# A minibinder against a DUF3127 domain-containing protein

The binder covers a surface made mostly of β-strands and their adjoining loops on a DUF3127 domain-containing protein from Bacteroidota. Aromatic side chains lie there among lysines, arginines and other polar residues, offering both nonpolar contact and partners for hydrogen bonds and salt bridges.

Target sequence: MAFELTGKLIVKEDTVKISDRFQKREFVIDVPNEKNPEWNDTIKFQITQDRVDLIEPFNIGEDVKVAFNIRGKKWERDGRVNYFTNLEAWKIDKAGGGAGNAPSGAPMPDQLEELPPEEGGDDFPF

Starting design, a helical minibinder of 87 residues: SKFEIRRLIKQIDRALEGMKEDATTYVGTLRSNILEPFGGDDEDDQRMAVEMLQLILEAVEEARSQGKTIEAAVEAAYARAQRRANQ

Predicted starting complex, target first:
């Protein structure tokens, strides 16, 4: 399931190569609680492979909107249990001047009315 | 040992050759998760890392040879390891 969070970029780590075939980059956003600023959440994300450059255009202190997936895995052996949780960012946008949570008025495409029908094209597998 | 960990990292990369990018990313995240807590100087942690990396290598080879998704192969390898540990 895709998730989204908006917050202030406070940490940009360098890209780390874990192996010849895998690299990652971590960053942290600060997500304030509007009613109680003492309840801020500092949320770490990772971006992997070719996506590591997604955070590059953003500066510390900017508000960003992060789209991410949550991945998790349990490992258990000899009474040792580890739960791995990764927030894997796949899209990063500047949070508009309307502050986070402001819904953008994206035009709602009422229908796909626009394309002239192709001869014989009926199923749109999508 | 750290030498064995480095060897397994390279073996896993070789086993991933020709596989889809999604599989490489999935395996890379699992390796990163293992190395973060277990890749230091503690011998017990290093032994744990070796065992988990060996399971990952097994899964990659199974996915390649049997046409399974990497996720299915990892679940199967983990289930086999759990059964061995409970004996």
């Amino acid at each position: 399931m895709a998730f989204e969070l908006t917050g202030k970029l406070i940490v940009k780590e360098d890209t780390v190569k874990i192996s010849d075939r895998f690299q990652k980059r971590e960053f942290v956003i600060d997500v304030p609680n509007e009613k109680n600023p003492e309840w801020n959440d500092t949320i770490k994300f990772q971006i992997t492979q070719d996506r590591v450059d997604l955070i590059e255009p953003f500066n510390i202190g900017e508000d960003v909107k992060v789209a991410f997936n949550i991945r998790g895995k349990k490992w258990e052996r000899d009474g040792r249990v580890n739960y791995f949780t990764n927030l894997e960012a796949w899209k990063i946008d500047k949070a508009g001047g309307g502050a986070g949570n402001a819904p953008s008025g994206a035009p709602m495409p009422d229908q796909l009315e626009e394309l002239p029908p192709e001869e014989g094209g009926d199923d749109f597998p999508f | 040992s750290k030498f064995e960990i480095r060897r397994l990292i390279k073996q896993i990369d070789r086993a991933l050759e020709g596989m889809k990018e999604d599989a490489t990313t999935y395996v890379g995240t699992l390796r990163s998760n293992i190395l973060e807590p277990f890749g230091g100087d503690d011998e017990d942690d290093q032994r744990m890392a070796v065992e988990m990396l060996q399971l990952i290598l097994e899964a990659v080879e199974e996915a390649r040879s049997q046409g399974k998704t990497i996720e299915a192969a990892v679940e199967a390898a983990y289930a086999r390891a759990q059964r061995r540990a409970n004996q």

In the starting design, helix 1 meets the target's S19, D20 and R21. Helix 2 crosses the strands bearing target K24, Q46, F84 and N86, while helices 3 and 4 sit against the stretch from target K73 to R80. All structures and outcomes here are a prediction model's reading of the interface, not laboratory measurements. Each variant is made from, and compared with, the best design so far, called the baseline.

## Helix 4 and the start of helix 2

T25A+V74K is predicted to bind far more weakly than the starting design, which remains the baseline. Originally, T25 on helix 2 grazes target F22, T48 and Q49, and V74 on helix 4 just reaches target K73. The variant cannot be placed on the target with confidence. Repulsion between the new lysine and K73 is plausible, but the effects of the two changes cannot be separated.

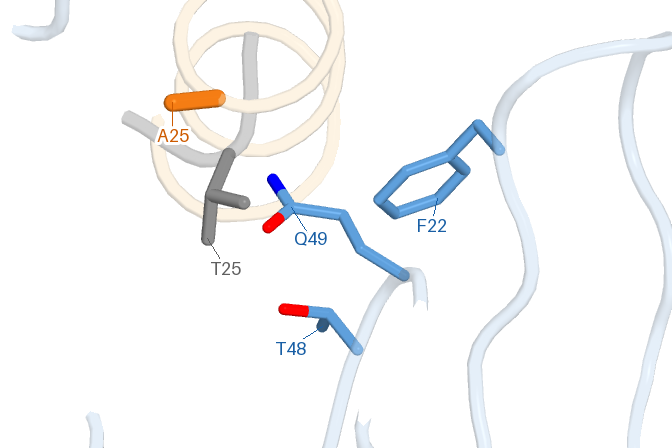
T25A with target F22, T48 and Q49, showing the old side chain in gray, the new one in orange and target residues in blue. Here and below, any dashes link polar atoms that lie close in one sampled model; the discussion ignores those that don't recur across predictions.

T69S+E75D is predicted to bind about as tightly as the baseline and is not kept. Binder loop position 69 has no lasting target contact as either threonine or serine. On helix 4, the shorter D75 preserves the salt bridge that E75 makes with target K73. Elsewhere, binder E51 loses its close packing against target R77.

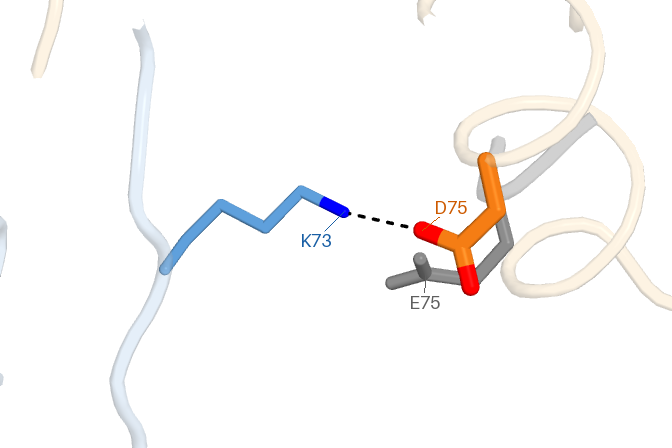
The binder's E75D change beside target K73.

A76R leaves predicted binding essentially unchanged, and the baseline stands. Neither alanine nor arginine at this helix 4 position engages the target consistently, which probably explains why a large, charged replacement matters so little. Binder E51 again stops resting against target R77.

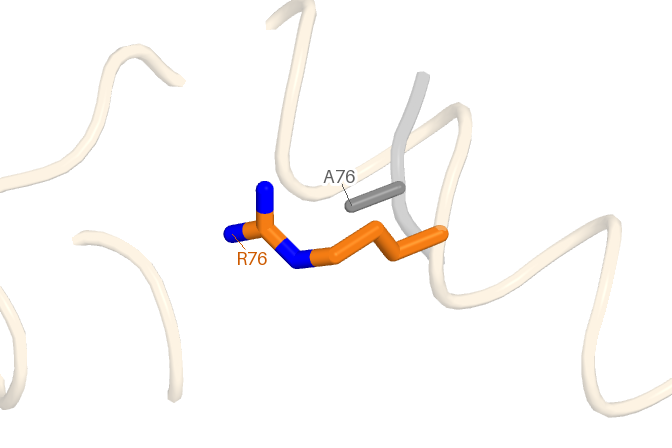
The binder's A76R change, with no target residue near enough to be drawn.

## Helices 1 and 2

With D13E+F38T, the design is predicted to bind much more weakly, and both changes are dropped. In the baseline, D13 on helix 1 hydrogen-bonds to target S19 and to the backbone of target D20 and R21, while F38 on helix 2 lies against target N82. No reliable binding arrangement emerges for the variant. Glutamate's extra methylene could misalign the hydrogen bonds, and threonine offers less contact surface than phenylalanine, so either change could be responsible.

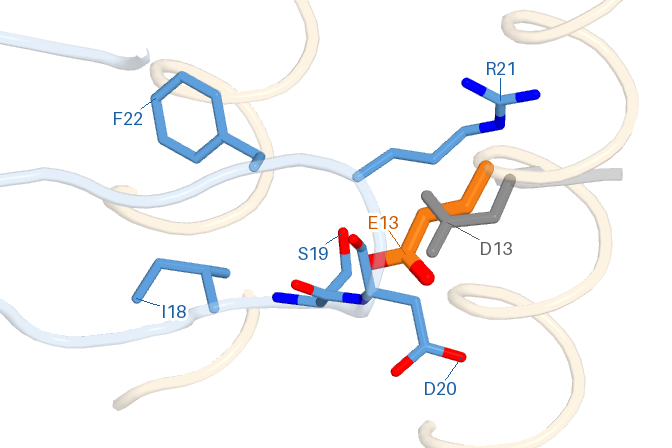
D13E overlaid on the baseline's pose, with target I18, S19, D20, R21 and F22.

Y26F is also predicted to bind far more weakly and is discarded. The change removes only a hydroxyl from a helix 2 residue that brushes target R71, yet the binder's placement becomes uncertain. That light contact does not explain so large an effect.

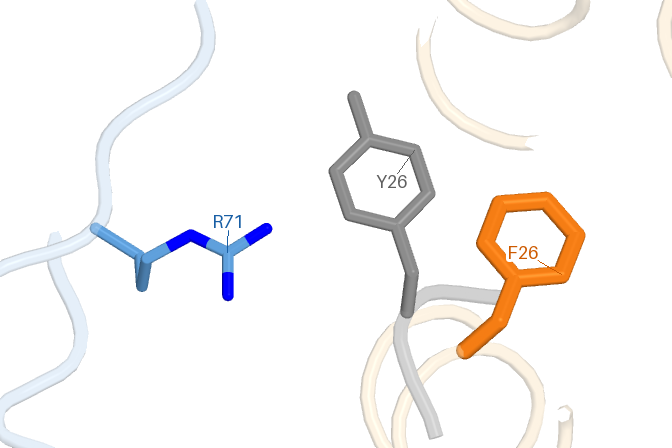
Y26F overlaid on the baseline's pose, with target R71.

## Around target K73 and W75

E75D on its own makes no appreciable difference to predicted binding, so the starting design is still the baseline. As it does alongside T69S, the aspartate holds the salt bridge to target K73, and binder E51 loses its packing against target R77. In this setting, either acidic side chain appears to serve.

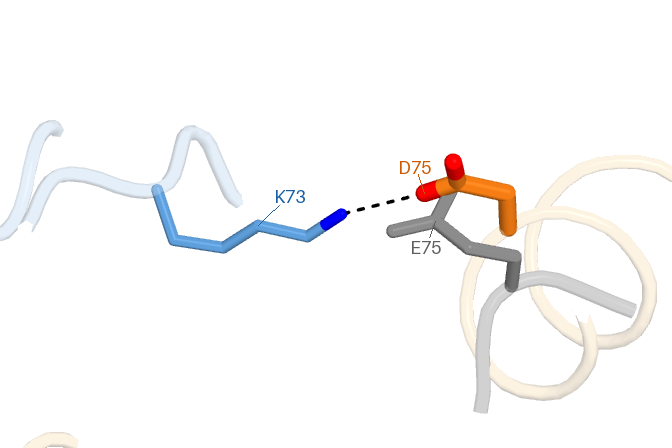
The binder's E75D change and target K73.

L30Q+Y78Q is predicted to bind far more tightly and becomes the baseline. On helix 2, L30 rests against target K73. Its replacement, Q30, keeps that contact and also lies against target W75 and hydrogen-bonds to it. On helix 4, Y78 touches W75 and hydrogen-bonds to the backbone of target K74 and E76, whereas Q78 stays against W75 and forms a hydrogen bond with K73. Binder I34 and V74 now reach the tryptophan as well.

Glutamine combines a short aliphatic stem with a polar tip, which suits a site built around an indole and a lysine. Removing the bulky tyrosine may also let neighboring side chains close around W75, but neither change can be credited alone.

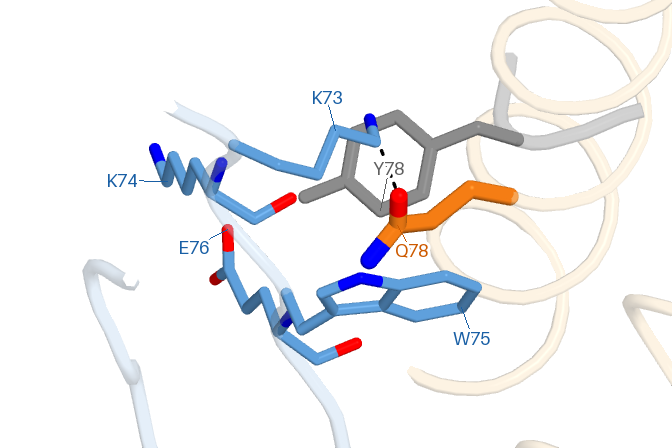
Y78Q with target K73, K74, W75 and E76.

## The binder's loops

K20S+T69S is predicted to bind much as the baseline does and is not carried forward. Both positions lie in binder loops, and neither holds a steady contact with the target before or after, which is consistent with the neutral result.

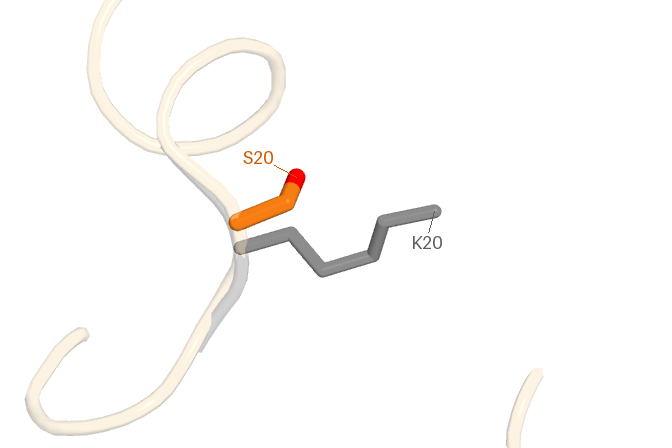
The binder's K20S change, with no target residue within drawing range.

## Helices 2 and 4 on the target's strands

Q30D+S32W is predicted to bind far more weakly, leaving the baseline in place. Both helix 2 positions belong to the interface: Q30 contacts target K73 and W75, and S32 fits against target I18 and K24, hydrogen-bonding to the lysine. The variant has no dependable pose from which to read new contacts. Aspartate may be too short to reproduce the glutamine's interactions, and tryptophan may not fit where serine does, but the pair does not show which matters.

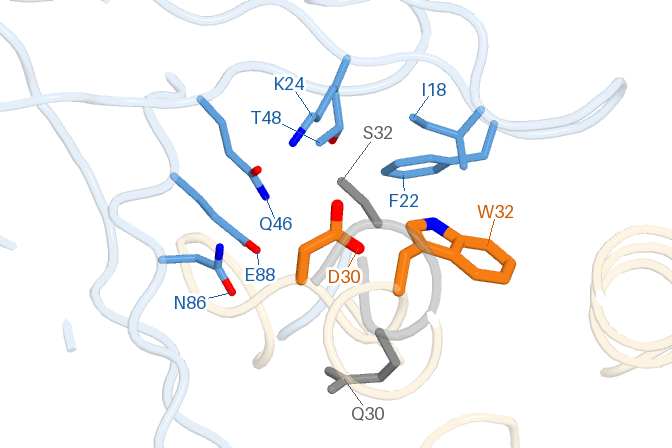
S32W and Q30D overlaid on the baseline's pose, with target I18, F22, K24, Q46, T48, N86 and E88.

E75D, now made in the L30Q+Y78Q background, is predicted to bind more tightly and joins the baseline. The salt bridge with target K73 persists while its surroundings shift. Binder Y26 gains a hydrogen bond to K73, binder L55 settles against target W75, and binder Q78 trades its hydrogen bond to K73 for one to the backbone of target K74. The shorter acid may hold the lysine in a position that suits the new neighbors. Because the same change is neutral in the starting design, its benefit appears to depend on that background.

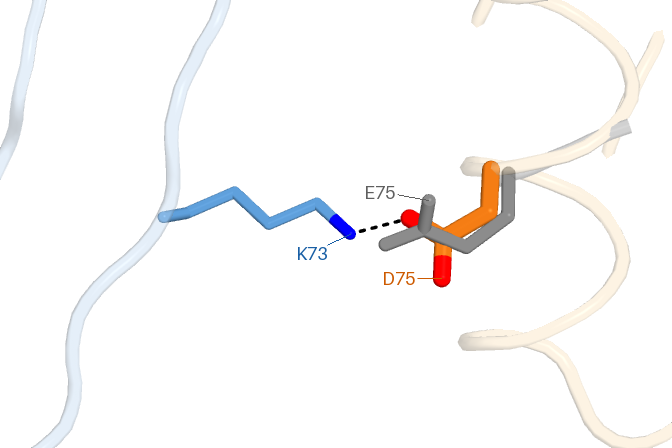
E75D on the binder, shown with target K73.

The variant E21R+D75K is predicted to bind much more weakly and is set aside. At the start of helix 2, E21 hydrogen-bonds to target Q49. The arginine instead lies along Q49 and forms a salt bridge with target D50. On helix 4, the new lysine loses the salt bridge to target K73 and finds no stable partner. Binder Y26 also loses its hydrogen bond to K73, while binder Q78 regains one to K73 and loses one to the backbone of target E76. Charge reversal beside K73 is a likely cause, although it is not tested separately.

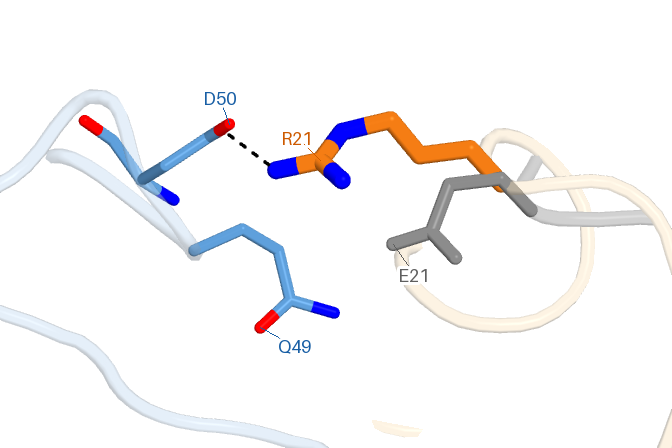
The binder's E21R change with target Q49 and D50.

T25I has no clear effect on predicted binding and is not retained. The threonine on helix 2 only skims target F22, T48 and Q49, whereas isoleucine makes firmer contact with Q49. Extra nonpolar surface against this polar loop residue seems to add little.

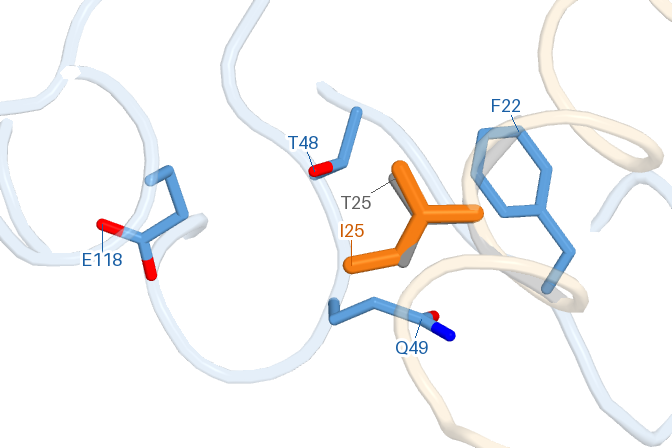
T25I with target F22, T48, Q49 and E118.

Y26F+P37V is predicted to bind more tightly, and both helix 2 changes enter the baseline. F26 lies against target K73 in place of the tyrosine's hydrogen bond, and V37 keeps the contact that proline makes with target F84. A salt bridge between binder E36 and target K44 is lost.

A phenyl ring can pair with the aliphatic part of a lysine, and valine restores a backbone NH that may steady the helix. The credit cannot be divided, however. Y26F alone is strongly unfavorable in the starting design, so its acceptance here presumably depends on P37V, on the earlier changes around K73, or on both.

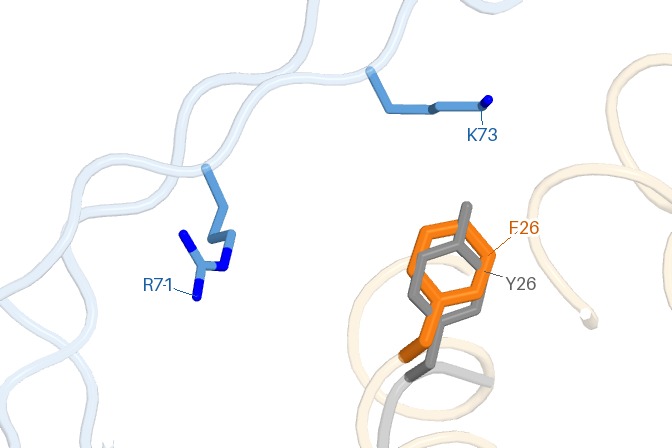
The binder's Y26F change with target R71 and K73.

## Helix 3, the loops and the target's I18–S19 segment

M19L+E51A is predicted to bind about as tightly as the baseline, which stays as it is. In a binder loop, M19 has no regular partner, while L19 reaches the target's terminal F126. On helix 3, E51 forms a salt bridge with target R77 but also sits near the like-charged target D78. Alanine removes both interactions and simply touches R77, and binder R84 now lies close to that same positive residue. These gains and losses may cancel.

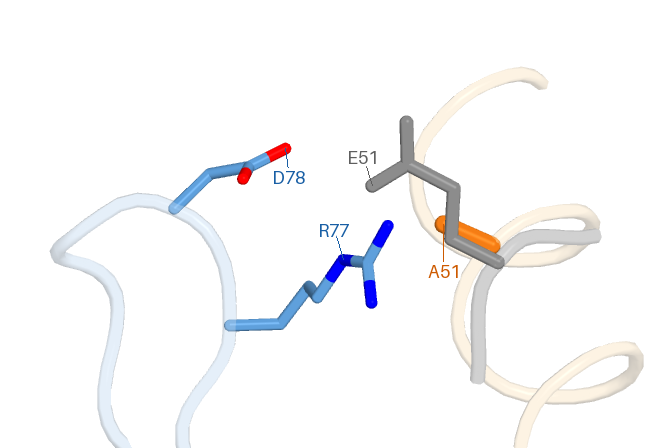
E51A with target R77 and D78.

For D44L+T69S, predicted binding is again about level, and neither change is kept. Position 44 on helix 3 makes no sustained target contact in either form. Binder S69 now hydrogen-bonds to the backbone of target G121 and touches target D122, where T69 has no steady contact, and binder K20 gains a backbone-to-backbone hydrogen bond with target P125. These partners lie in the target's C-terminal tail, which may be too flexible to contribute much.

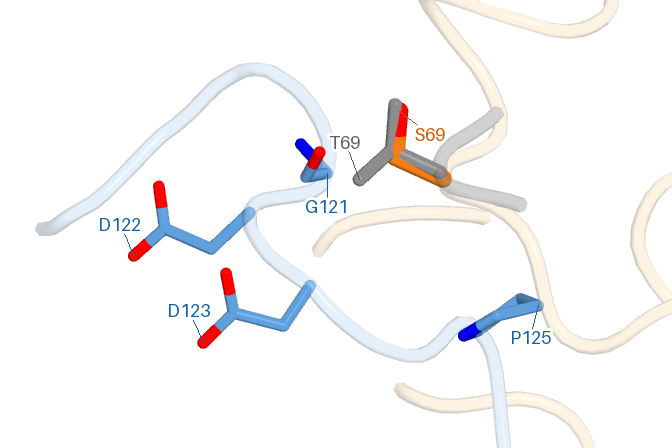
T69S with target G121, D122, D123 and P125.

R31I+E51A is predicted to bind neither more tightly nor more weakly, so the baseline holds. On helix 2, the hydrogen bond from R31 to target S19 gives way to a nonpolar contact between I31 and target I18. A51 loses both the salt bridge to target R77, which it now scarcely reaches, and the like-charge pairing with target D78. Binder K20 and T69 pick up contacts with the target's tail, while binder I34 loses contact with target W75. The exchanges appear to balance.

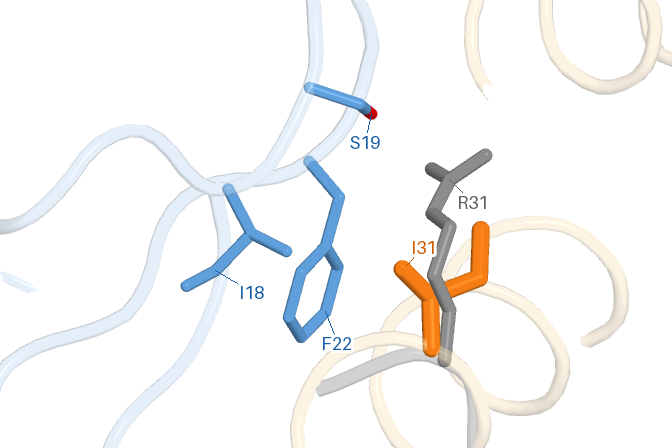
R31I with target I18, S19 and F22.

## The complete interface

The best design overall is L30Q+Y78Q+E75D+Y26F+P37V. It is predicted to bind far more tightly than the starting design, and its interface is modelled with confidence.

Final sequence: SKFEIRRLIKQIDRALEGMKEDATTFVGTQRSNILEVFGGDDEDDQRMAVEMLQLILEAVEEARSQGKTIEAAVDAAQARAQRRANQ

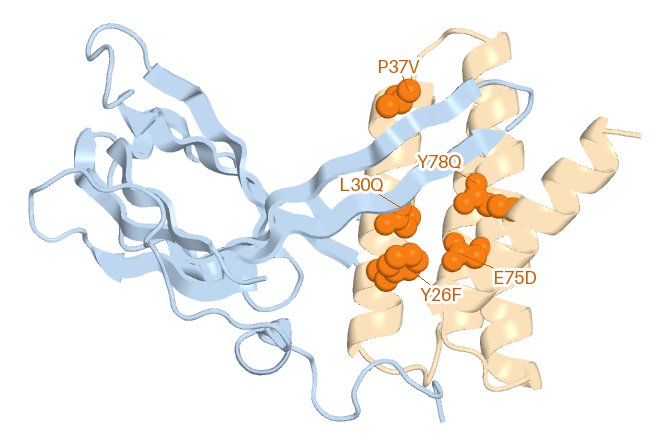
The final complex, with the target in pale blue, the binder in pale orange and the side chains that differ from the start as orange spheres.

The predictions favor a binder that encloses target W75 and complements target K73. Nonpolar side chains at binder positions 34, 52, 55, 56 and 74 surround the tryptophan, and glutamines at 30 and 78, favored as a pair, add hydrogen bonds to that packing. K73 is best served by an acid at binder position 75, preferably aspartate once the glutamines are present. In that setting, binder F26 against K73 and V37 against target F84 are favored together.

On the other side of the interface, the best design retains the short polar side chains D13, at the target's S19–R21 segment, and S32, at target K24. Binder T29 and N33 hydrogen-bond to target Q46 and N86, and binder F38 covers target R80 and N82, though none of these positions is varied alone. The changes tried at binder positions 19, 20, 31, 44, 51, 69 and 76 bring no predicted gain, even when contacts with the target's tail appear.

The predictions argue against lysine at binder position 74 or 75, a longer acid at 13, a small residue at 38, aspartate at 30 and a bulky ring at 32, with the caution that each comes from a paired change. They also disfavor Y26F alone in the starting design, so a change near K73 is best judged together with its neighbors.